Q: How does a small protein grip a surface where greasy aromatic rings sit among charged side chains?

A: It has to cover the rings while giving any polar group it buries a partner in place of water. That is the problem posed by this site on a DUF7674 domain-containing protein from Rhodobacterales. All structures and binding outcomes here are computed, not measured.

Q: The target sequence is: MYRDFRSKFPELARAADTRHVKTWDSVEDDTAFSWFESLAGVINDQMEAERQGADLALVFSYFEEKLSESDEEVVNCIDVSFVENLFWRVKPKSAVNVWPKMPNSLQKLYLNFHGRPPIED

The starting design, a 68-residue minibinder, is: PSLEELLARFDELVAIVGEDNEHVIQYKVAVENYLKNYKDESIIKSRVAFPIQILEGLAAVQRRRRNQ

Predicted starting complex, target first:
Amino acid sequence: MYRDFRSKFPELARAADTRHVKTWDSVEDDTAFSWFESLAGVINDQMEAERQGADLALVFSYFEEKLSESDEEVVNCIDVSFVENLFWRVKPKSAVNVWPKMPNSLQKLYLNFHGRPPIED
Amino acid sequence: PSLEELLARFDELVAIVGEDNEHVIQYKVAVENYLKNYKDESIIKSRVAFPIQILEGLAAVQRRRRNQ
Repeated sequence: MYRDFRSKFPELARAADTRHVKTWDSVEDDTAFSWFESLAGVINDQMEAERQGADLALVFSYFEEKLSESDEEVVNCIDVSFVENLFWRVKPKSAVNVWPKMPNSLQKLYLNFHGRPPIED
Repeated sequence: PSLEELLARFDELVAIVGEDNEHVIQYKVAVENYLKNYKDESIIKSRVAFPIQILEGLAAVQRRRRNQ
């Protein structure tokens, strides 16, 4: 998943690397789990700035596909590292433009953890 | 380890990394949500392991930066 994602979304991956290095000092192939937290942070920053450098619908479709075809470790990474951290410190006004782009499978993971959609309040 | 032991380790790491750290603030909320939204203790333990791993990594980063 990690290498494949970077190949398909190189600009977003570059932004995630920049964010990841600020926190963890390096990007390592065997620490890909925390990298998806950094990716969620980039997307959150883009939502707040109303600048979406990548087609988020394509990104969410990528993760939807990986949820349906991948092993438990990959599914857990998407759930706990990526989706759980999505919309952190994002205002409902900004989230309203992004939430509908998320497939039902990702929305369910978010609701299972957060109990409420990010577009309320 | 027990859920109580994991939560105690999490609190210890919060003190080490610092309560003002952005990831600490985020993962304190995450742990609170795990305890609120899940009923199964084994599921809560599995979820809490990730915030502990993140904060352990941050403590290690702080240690390296101090030694520079």

How do they meet?

A: The binder's helix 2 lies against target Trp88 and Phe113, and its helix 3 against target Trp24, Phe33 and Val80. Each round mutates the incumbent, the best binder so far.

Q: Do Tyr34 to Trp and Arg47 to Leu leave affinity intact?

A: No, predicted affinity drops. In the incumbent, Tyr34 on helix 2 hydrogen-bonds to target Glu84 and rests against target Phe113, while Arg47 on helix 3 forms a salt bridge with target Asp79. The mutations remove that hydroxyl and that charge, but the variant has no reliable pose to show which matters.

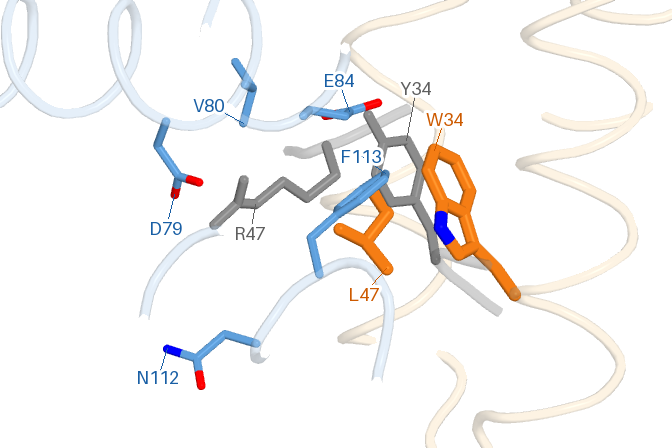
Tyr34 to Trp and Arg47 to Leu, with old side chains gray, new ones orange, and target residues, including Asp79, Glu84 and Phe113, blue. Here and below, any dashes link polar atoms that lie close in one sampled model; the text goes by what most predictions agree on, which may be fewer bonds.

Q: Assuming a variant with Asn33 to Gln and Tyr34 to Phe were built, would it beat the incumbent?

A: Probably not; they are predicted to be about even. Both original residues touch target Phe113. Phenylalanine cannot make the hydrogen bond to target Glu84, so that bond may be dispensable, although the variant's placement is uncertain.

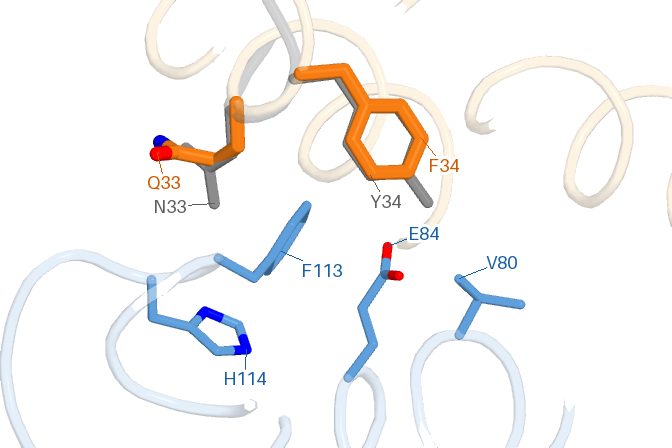
Asn33 to Gln and Tyr34 to Phe near target Glu84 and Phe113.

Q: Do Ala30 to Leu and Arg47 to Asp strengthen or weaken the complex?

A: Neither, by prediction. On helix 2, Leu30 leans on target Phe113, which alanine only grazes, while binder Asn33 loses that contact. Asp47 also reaches this ring, but gives up the bridge to target Asp79 and sits near the like charge of target Glu84. Gains and losses may cancel, and the incumbent stays.

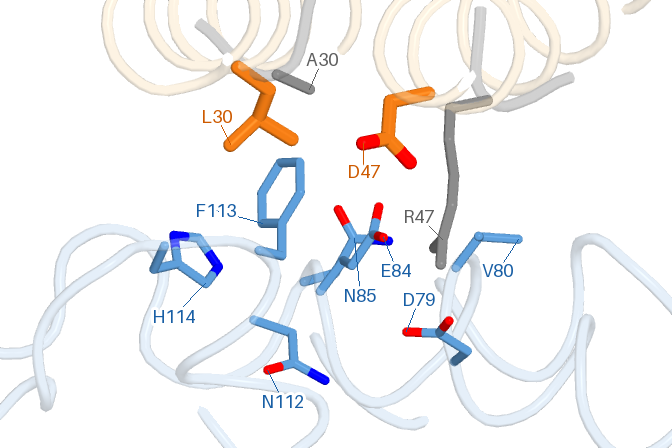
Ala30 to Leu and Arg47 to Asp near target Asp79, Glu84 and Phe113.

Q: Is a variant with Tyr34 to Phe and Tyr38 to Glu worse at binding?

A: No, it is modelled as roughly equivalent, though without a dependable pose. Position 34 again loses its hydroxyl, and Tyr38, in a loop, has only a faint touch on target Asn112 and Phe113 to lose. Neither mutation is kept.

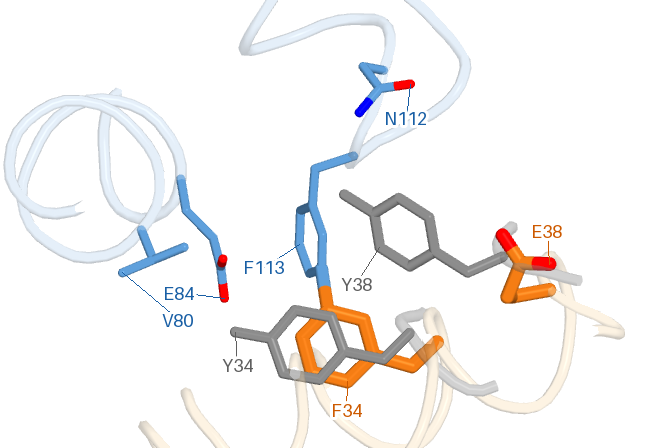
Tyr34 to Phe and Tyr38 to Glu near target Glu84, Asn112 and Phe113.

Q: Does affinity survive His23 to Ala and Arg65 to Gln?

A: No, it is predicted to fall. His23 on helix 2 touches target Thr23. Arg65 on helix 3 pairs with target Asp25 and hydrogen-bonds to the backbone of target Lys22. Losing either the ring or the charge could be responsible; the new contacts are unresolved.

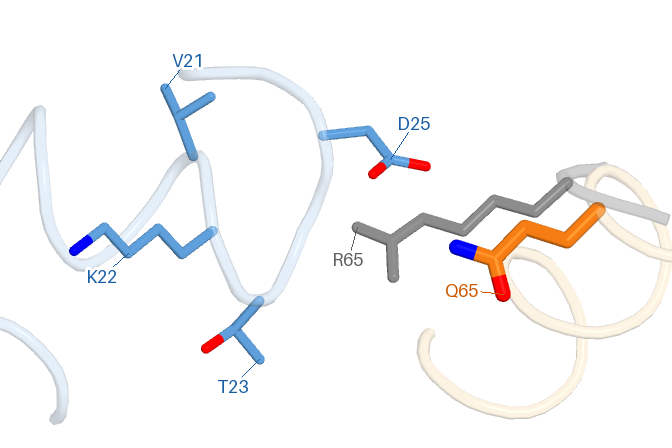
Arg65 to Gln beside target Lys22 and Asp25.

Q: Would Phe50 to Ile with Arg64 to His beat the incumbent?

A: Probably not; the prediction is about a tie, so the incumbent stands. On helix 3, Ile50 retains phenylalanine's contacts with target Phe33 and Val80, and trades target Ser81 for Asn76. His64 loses arginine's salt bridge to target Asp25. Binder Gln53 gains contact with target Phe33, perhaps compensating, while binder Arg47 leaves target Val80.

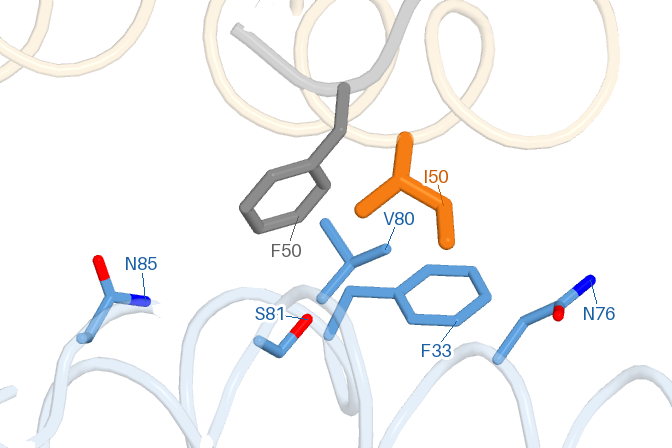
Phe50 to Ile among target Phe33, Asn76, Val80 and Ser81.

Q: Do Phe50 to Thr and Arg65 to Pro strengthen or weaken the complex?

A: They are predicted to weaken it. No trustworthy pose emerges, but threonine offers less nonpolar surface to target Phe33 and Val80, and proline cannot pair with target Asp25 and tends to disrupt helices. Either could hurt.

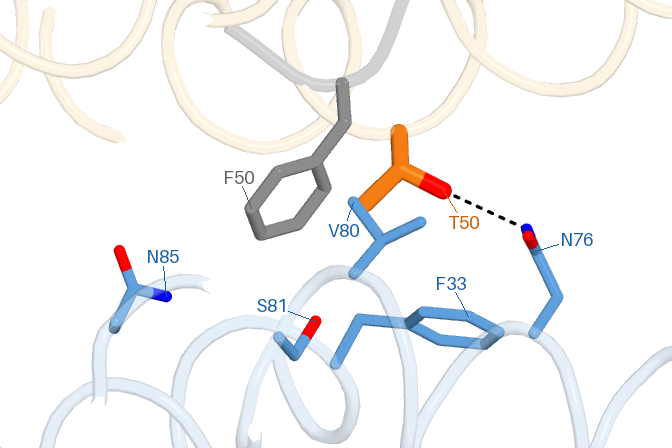
Phe50 to Thr near target Phe33 and Val80.

Q: Is a variant with Tyr38 to Phe and Ile54 to Phe a worse binder?

A: No, it is predicted to be far better, and becomes the incumbent. Phe38 settles against target Asn112 and Phe113. On helix 3, Phe54 keeps isoleucine's contact with target Trp24 and extends to target Glu37, which binder Tyr27 releases. Binder Asn37 gains a hydrogen bond to the backbone of target His114, and binder Arg47 a salt bridge to target Glu84. Fuller packing plausibly helps, but the credit cannot be divided.

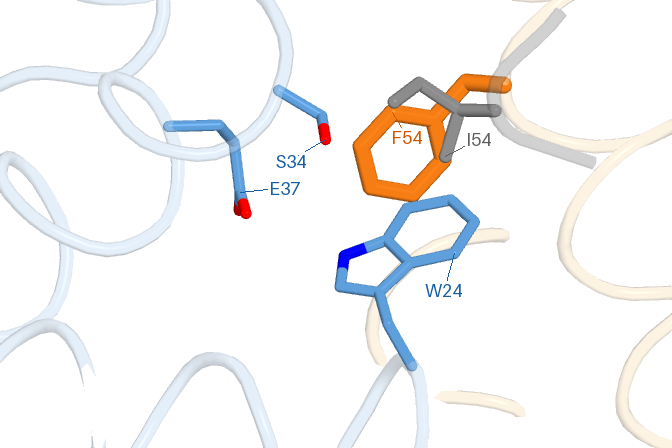
Ile54 to Phe beside target Trp24, Ser34 and Glu37.

Q: Do Ala30 to Ser and Phe38 to Ile leave this new incumbent's affinity intact?

A: No, computed affinity drops. Ala30 now rests on target Phe113, whereas the more polar serine hardly reaches it. Ile38 holds no lasting contact, and binder Asn37 loses its bond to target His114. Both mutations appear to loosen the same patch.

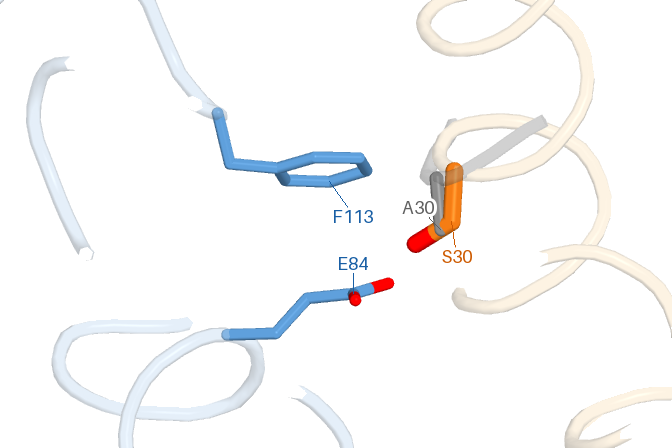
Ala30 to Ser near target Glu84 and Phe113.

Q: If Phe50 to Leu were built alone, would it beat the incumbent?

A: Probably not; it is expected to fall short. Leucine keeps target Phe33 and Val80 but loses Ser81. Other contacts shift: binder Tyr27 switches from target Asn85 to Glu37, and binder Asn37 lets go of target His114. With only one mutation, the loss traces to position 50, where a ring seems to fit better than leucine.

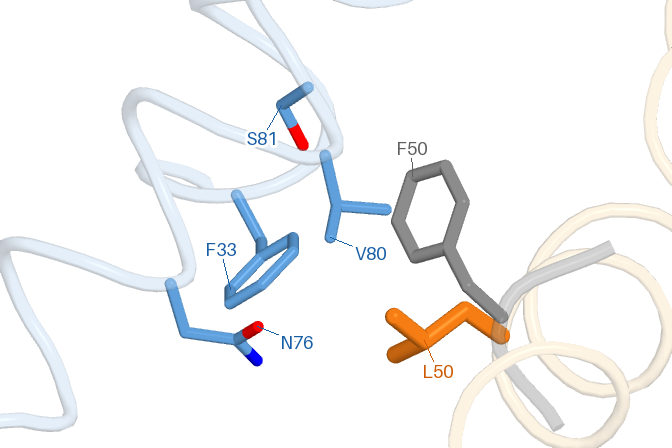
Phe50 to Leu among target Phe33, Val80 and Ser81.

Q: Do Gln26 to Leu and Asn37 to Asp make the complex stronger or weaker?

A: Far weaker, the prediction says. Both sit on helix 2. Gln26 hydrogen-bonds to target Asn85 and lies against target Trp88, while Asn37 bonds to the backbone of target Phe113 and His114. Neither new side chain can donate a hydrogen bond as an amide does, a plausible cause, though there is no firm pose to check.

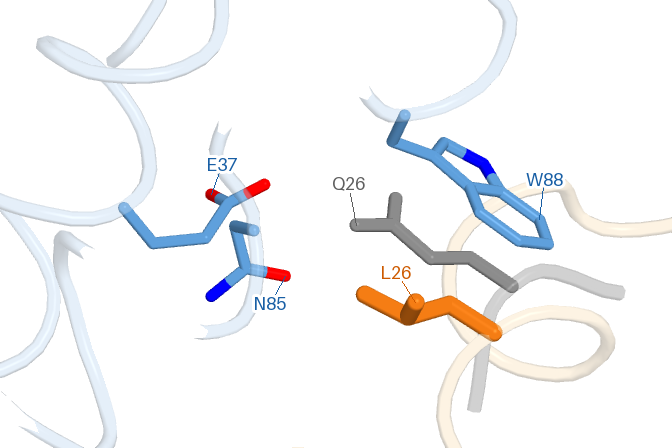
Gln26 to Leu beside target Asn85 and Trp88.

Q: Is binding worse with Phe38 to His and Phe50 to Trp?

A: Yes, it is predicted to be worse. His38 exchanges packing against target Asn112 and Phe113 for a hydrogen bond to the former's backbone. Trp50 keeps target Phe33 and Val80 but touches target Ser34 instead of Ser81. Lost loop packing or the bulkier ring could explain it.

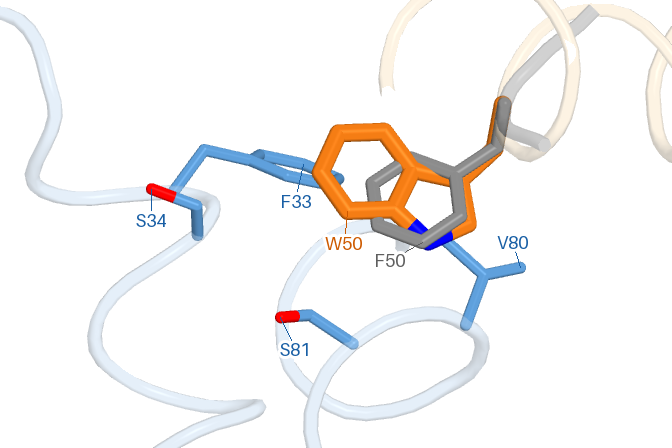
Phe50 to Trp among target Phe33, Ser34, Val80 and Ser81.

Q: Is affinity preserved with Tyr27 to Phe and Phe50 to Leu?

A: No, modelled affinity declines. Without its hydroxyl, position 27 on helix 2 loses the hydrogen bond to target Asn85 and has no stable partner. Leu50 again misses target Ser81. Since that leucine is unfavorable alone, the cost of Phe27 is unclear.

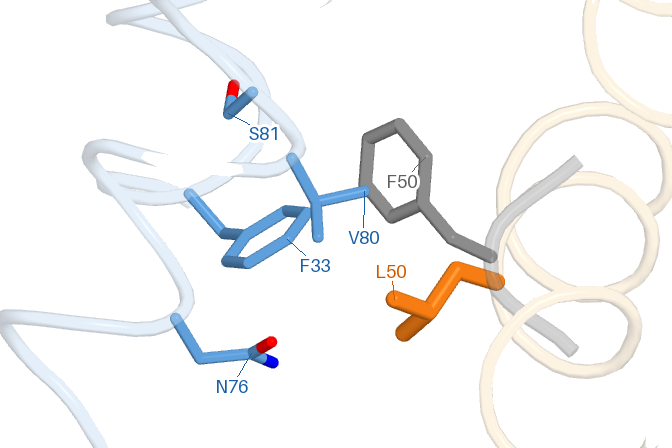
Phe50 to Leu near target Phe33, Asn76, Val80 and Ser81.

Q: Would a binder with Asn37 to His and Leu58 to Val outdo the incumbent?

A: Probably not; it is predicted to fall far short. Histidine may not reproduce asparagine's bonds to the target backbone, and the shorter valine on helix 3 may lose leucine's contact with target Trp24. The variant cannot be placed reliably, so both remain inferences.

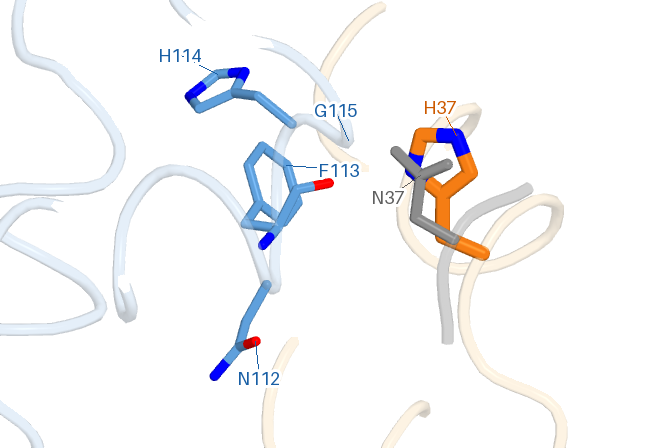
Asn37 to His beside target Phe113 and His114.

Q: Do Gln26 to Leu and Arg65 to Met tighten or loosen the complex?

A: They are expected to loosen it greatly. Nonpolar side chains replace the partners of target Asn85, Lys22 and Asp25, and no clear pose results. Both variants with Leu26 fare very poorly, which casts suspicion on it without isolating it.

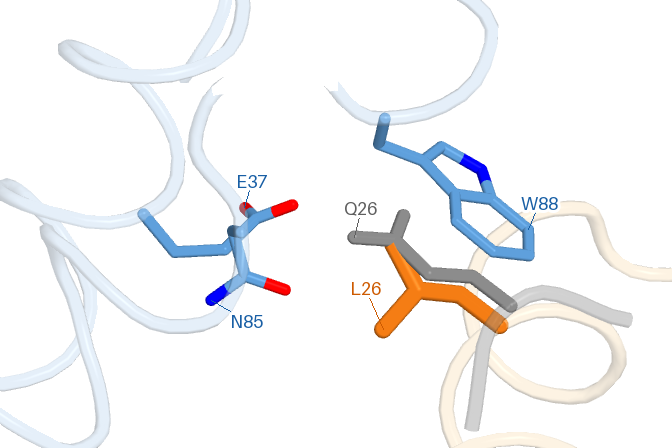
Gln26 to Leu near target Glu37, Asn85 and Trp88.

Q: Is the Glu22 to Asp variant worse than the incumbent?

A: No, its predicted binding is better, and it takes over. Glu22 on helix 2 pairs with target Arg89 in the starting design but has no steady partner in the incumbent. Aspartate restores the salt bridge, perhaps because its shorter side chain holds the charge in place. Binder His23 also gains a hydrogen bond to target Glu37.

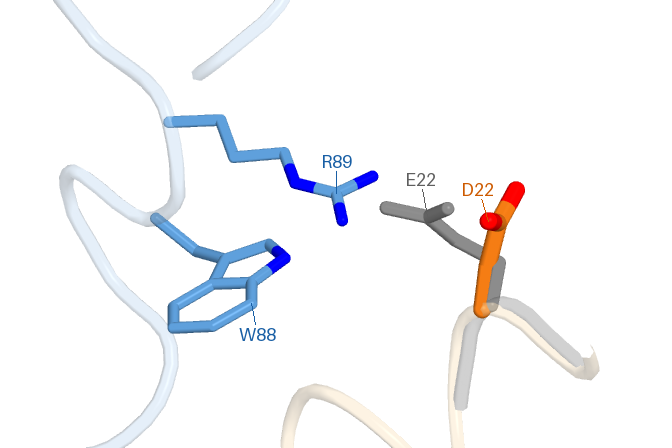
Glu22 to Asp beside target Trp88 and Arg89.

Q: Do Phe50 to Tyr and Pro51 to Lys leave affinity unchanged?

A: No, predicted affinity actually increases, and both carry forward. Tyr50 keeps target Phe33 and Val80 and adds packing and a hydrogen bond with target Asn76. Where proline has no steady contact, Lys51 bridges to target Glu84, replacing binder Arg47 there. Binder Tyr27 moves from target Asn85 to Glu37, and binder Phe54 gains target Phe33. Removing proline may also steady helix 3, but the mutations' shares are unknown.

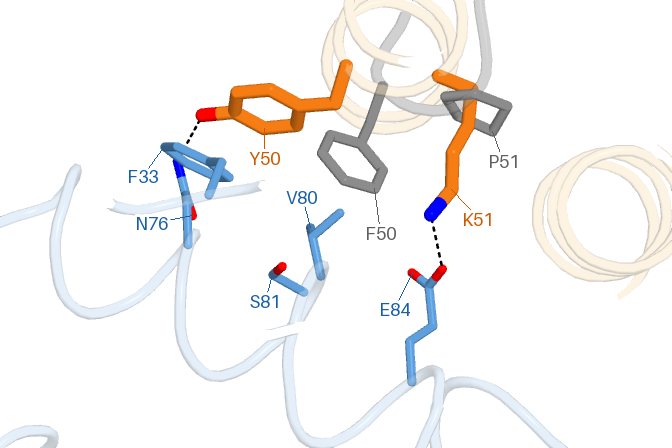
Phe50 to Tyr and Pro51 to Lys near target Phe33, Asn76, Val80 and Glu84.

Q: Assuming Asp22 to Ser with Asn37 to Lys were built, would it bind better?

A: Probably not; it is computed to fall short. Ser22 loses the bridge to target Arg89. Lys37 only skims target Phe113, without asparagine's bond to its backbone, and binder Phe38 slips off that residue too. Both ends of helix 2 seem to lose their hold.

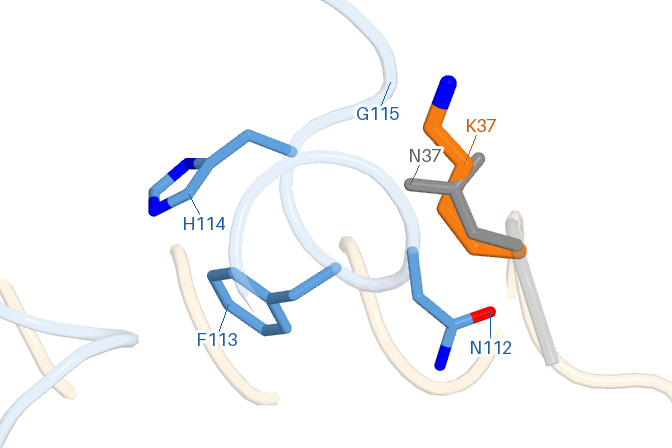
Asn37 to Lys near target Asn112, Phe113, His114 and Gly115.

Q: Do Gln26 to Asn and Phe38 to Tyr strengthen or weaken the complex?

A: They strengthen it in the prediction, and both are kept. Asn26 preserves the hydrogen bond to target Asn85 and the contact with target Trp88. Tyr38, the starting residue restored, touches target Phe113 but loses Asn112. These contacts do not explain the gain.

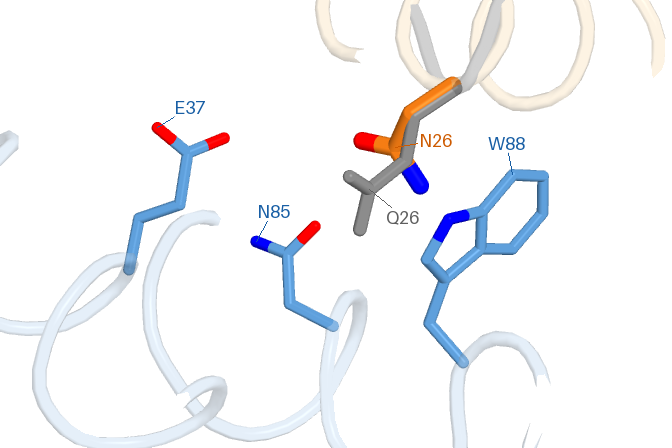
Gln26 to Asn beside target Asn85 and Trp88.

Q: Which design is best overall?

A: This incumbent, which has a confidently modelled interface and is predicted to bind far better than the start. It carries Glu22 to Asp, Gln26 to Asn, Phe50 to Tyr, Pro51 to Lys and Ile54 to Phe.

Its sequence is: PSLEELLARFDELVAIVGEDNDHVINYKVAVENYLKNYKDESIIKSRVAYKIQFLEGLAAVQRRRRNQ

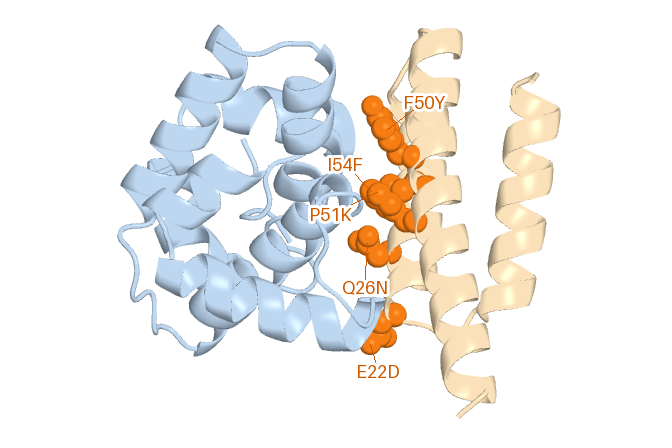
The final complex, with the target pale blue, the binder pale orange, and side chains that differ from the start as orange spheres.

Q: What does this target want from a binder?

A: On helix 2, the predictions favor aspartate at 22 for target Arg89, an amide at 26 for target Asn85 and Trp88, and asparagine at 37 for the backbone of target Phe113. Tyrosine or phenylalanine at 34 and loop position 38 suits the same patch.

On helix 3, they favor tyrosine at 50 against target Phe33, Asn76 and Val80, and phenylalanine at 54 with leucine at 58 over target Trp24. Positive side chains at 47, 51 and 65 meet target Asp79, Glu84 and Asp25, respectively.

They disfavor leucine at 26 or 50, isoleucine or histidine at 38, and replacing Asn37 or Arg65. Only the gain from Asp22 and the loss from Leu50 rest on single mutations; the other preferences are inferred from paired mutations and modelled contacts.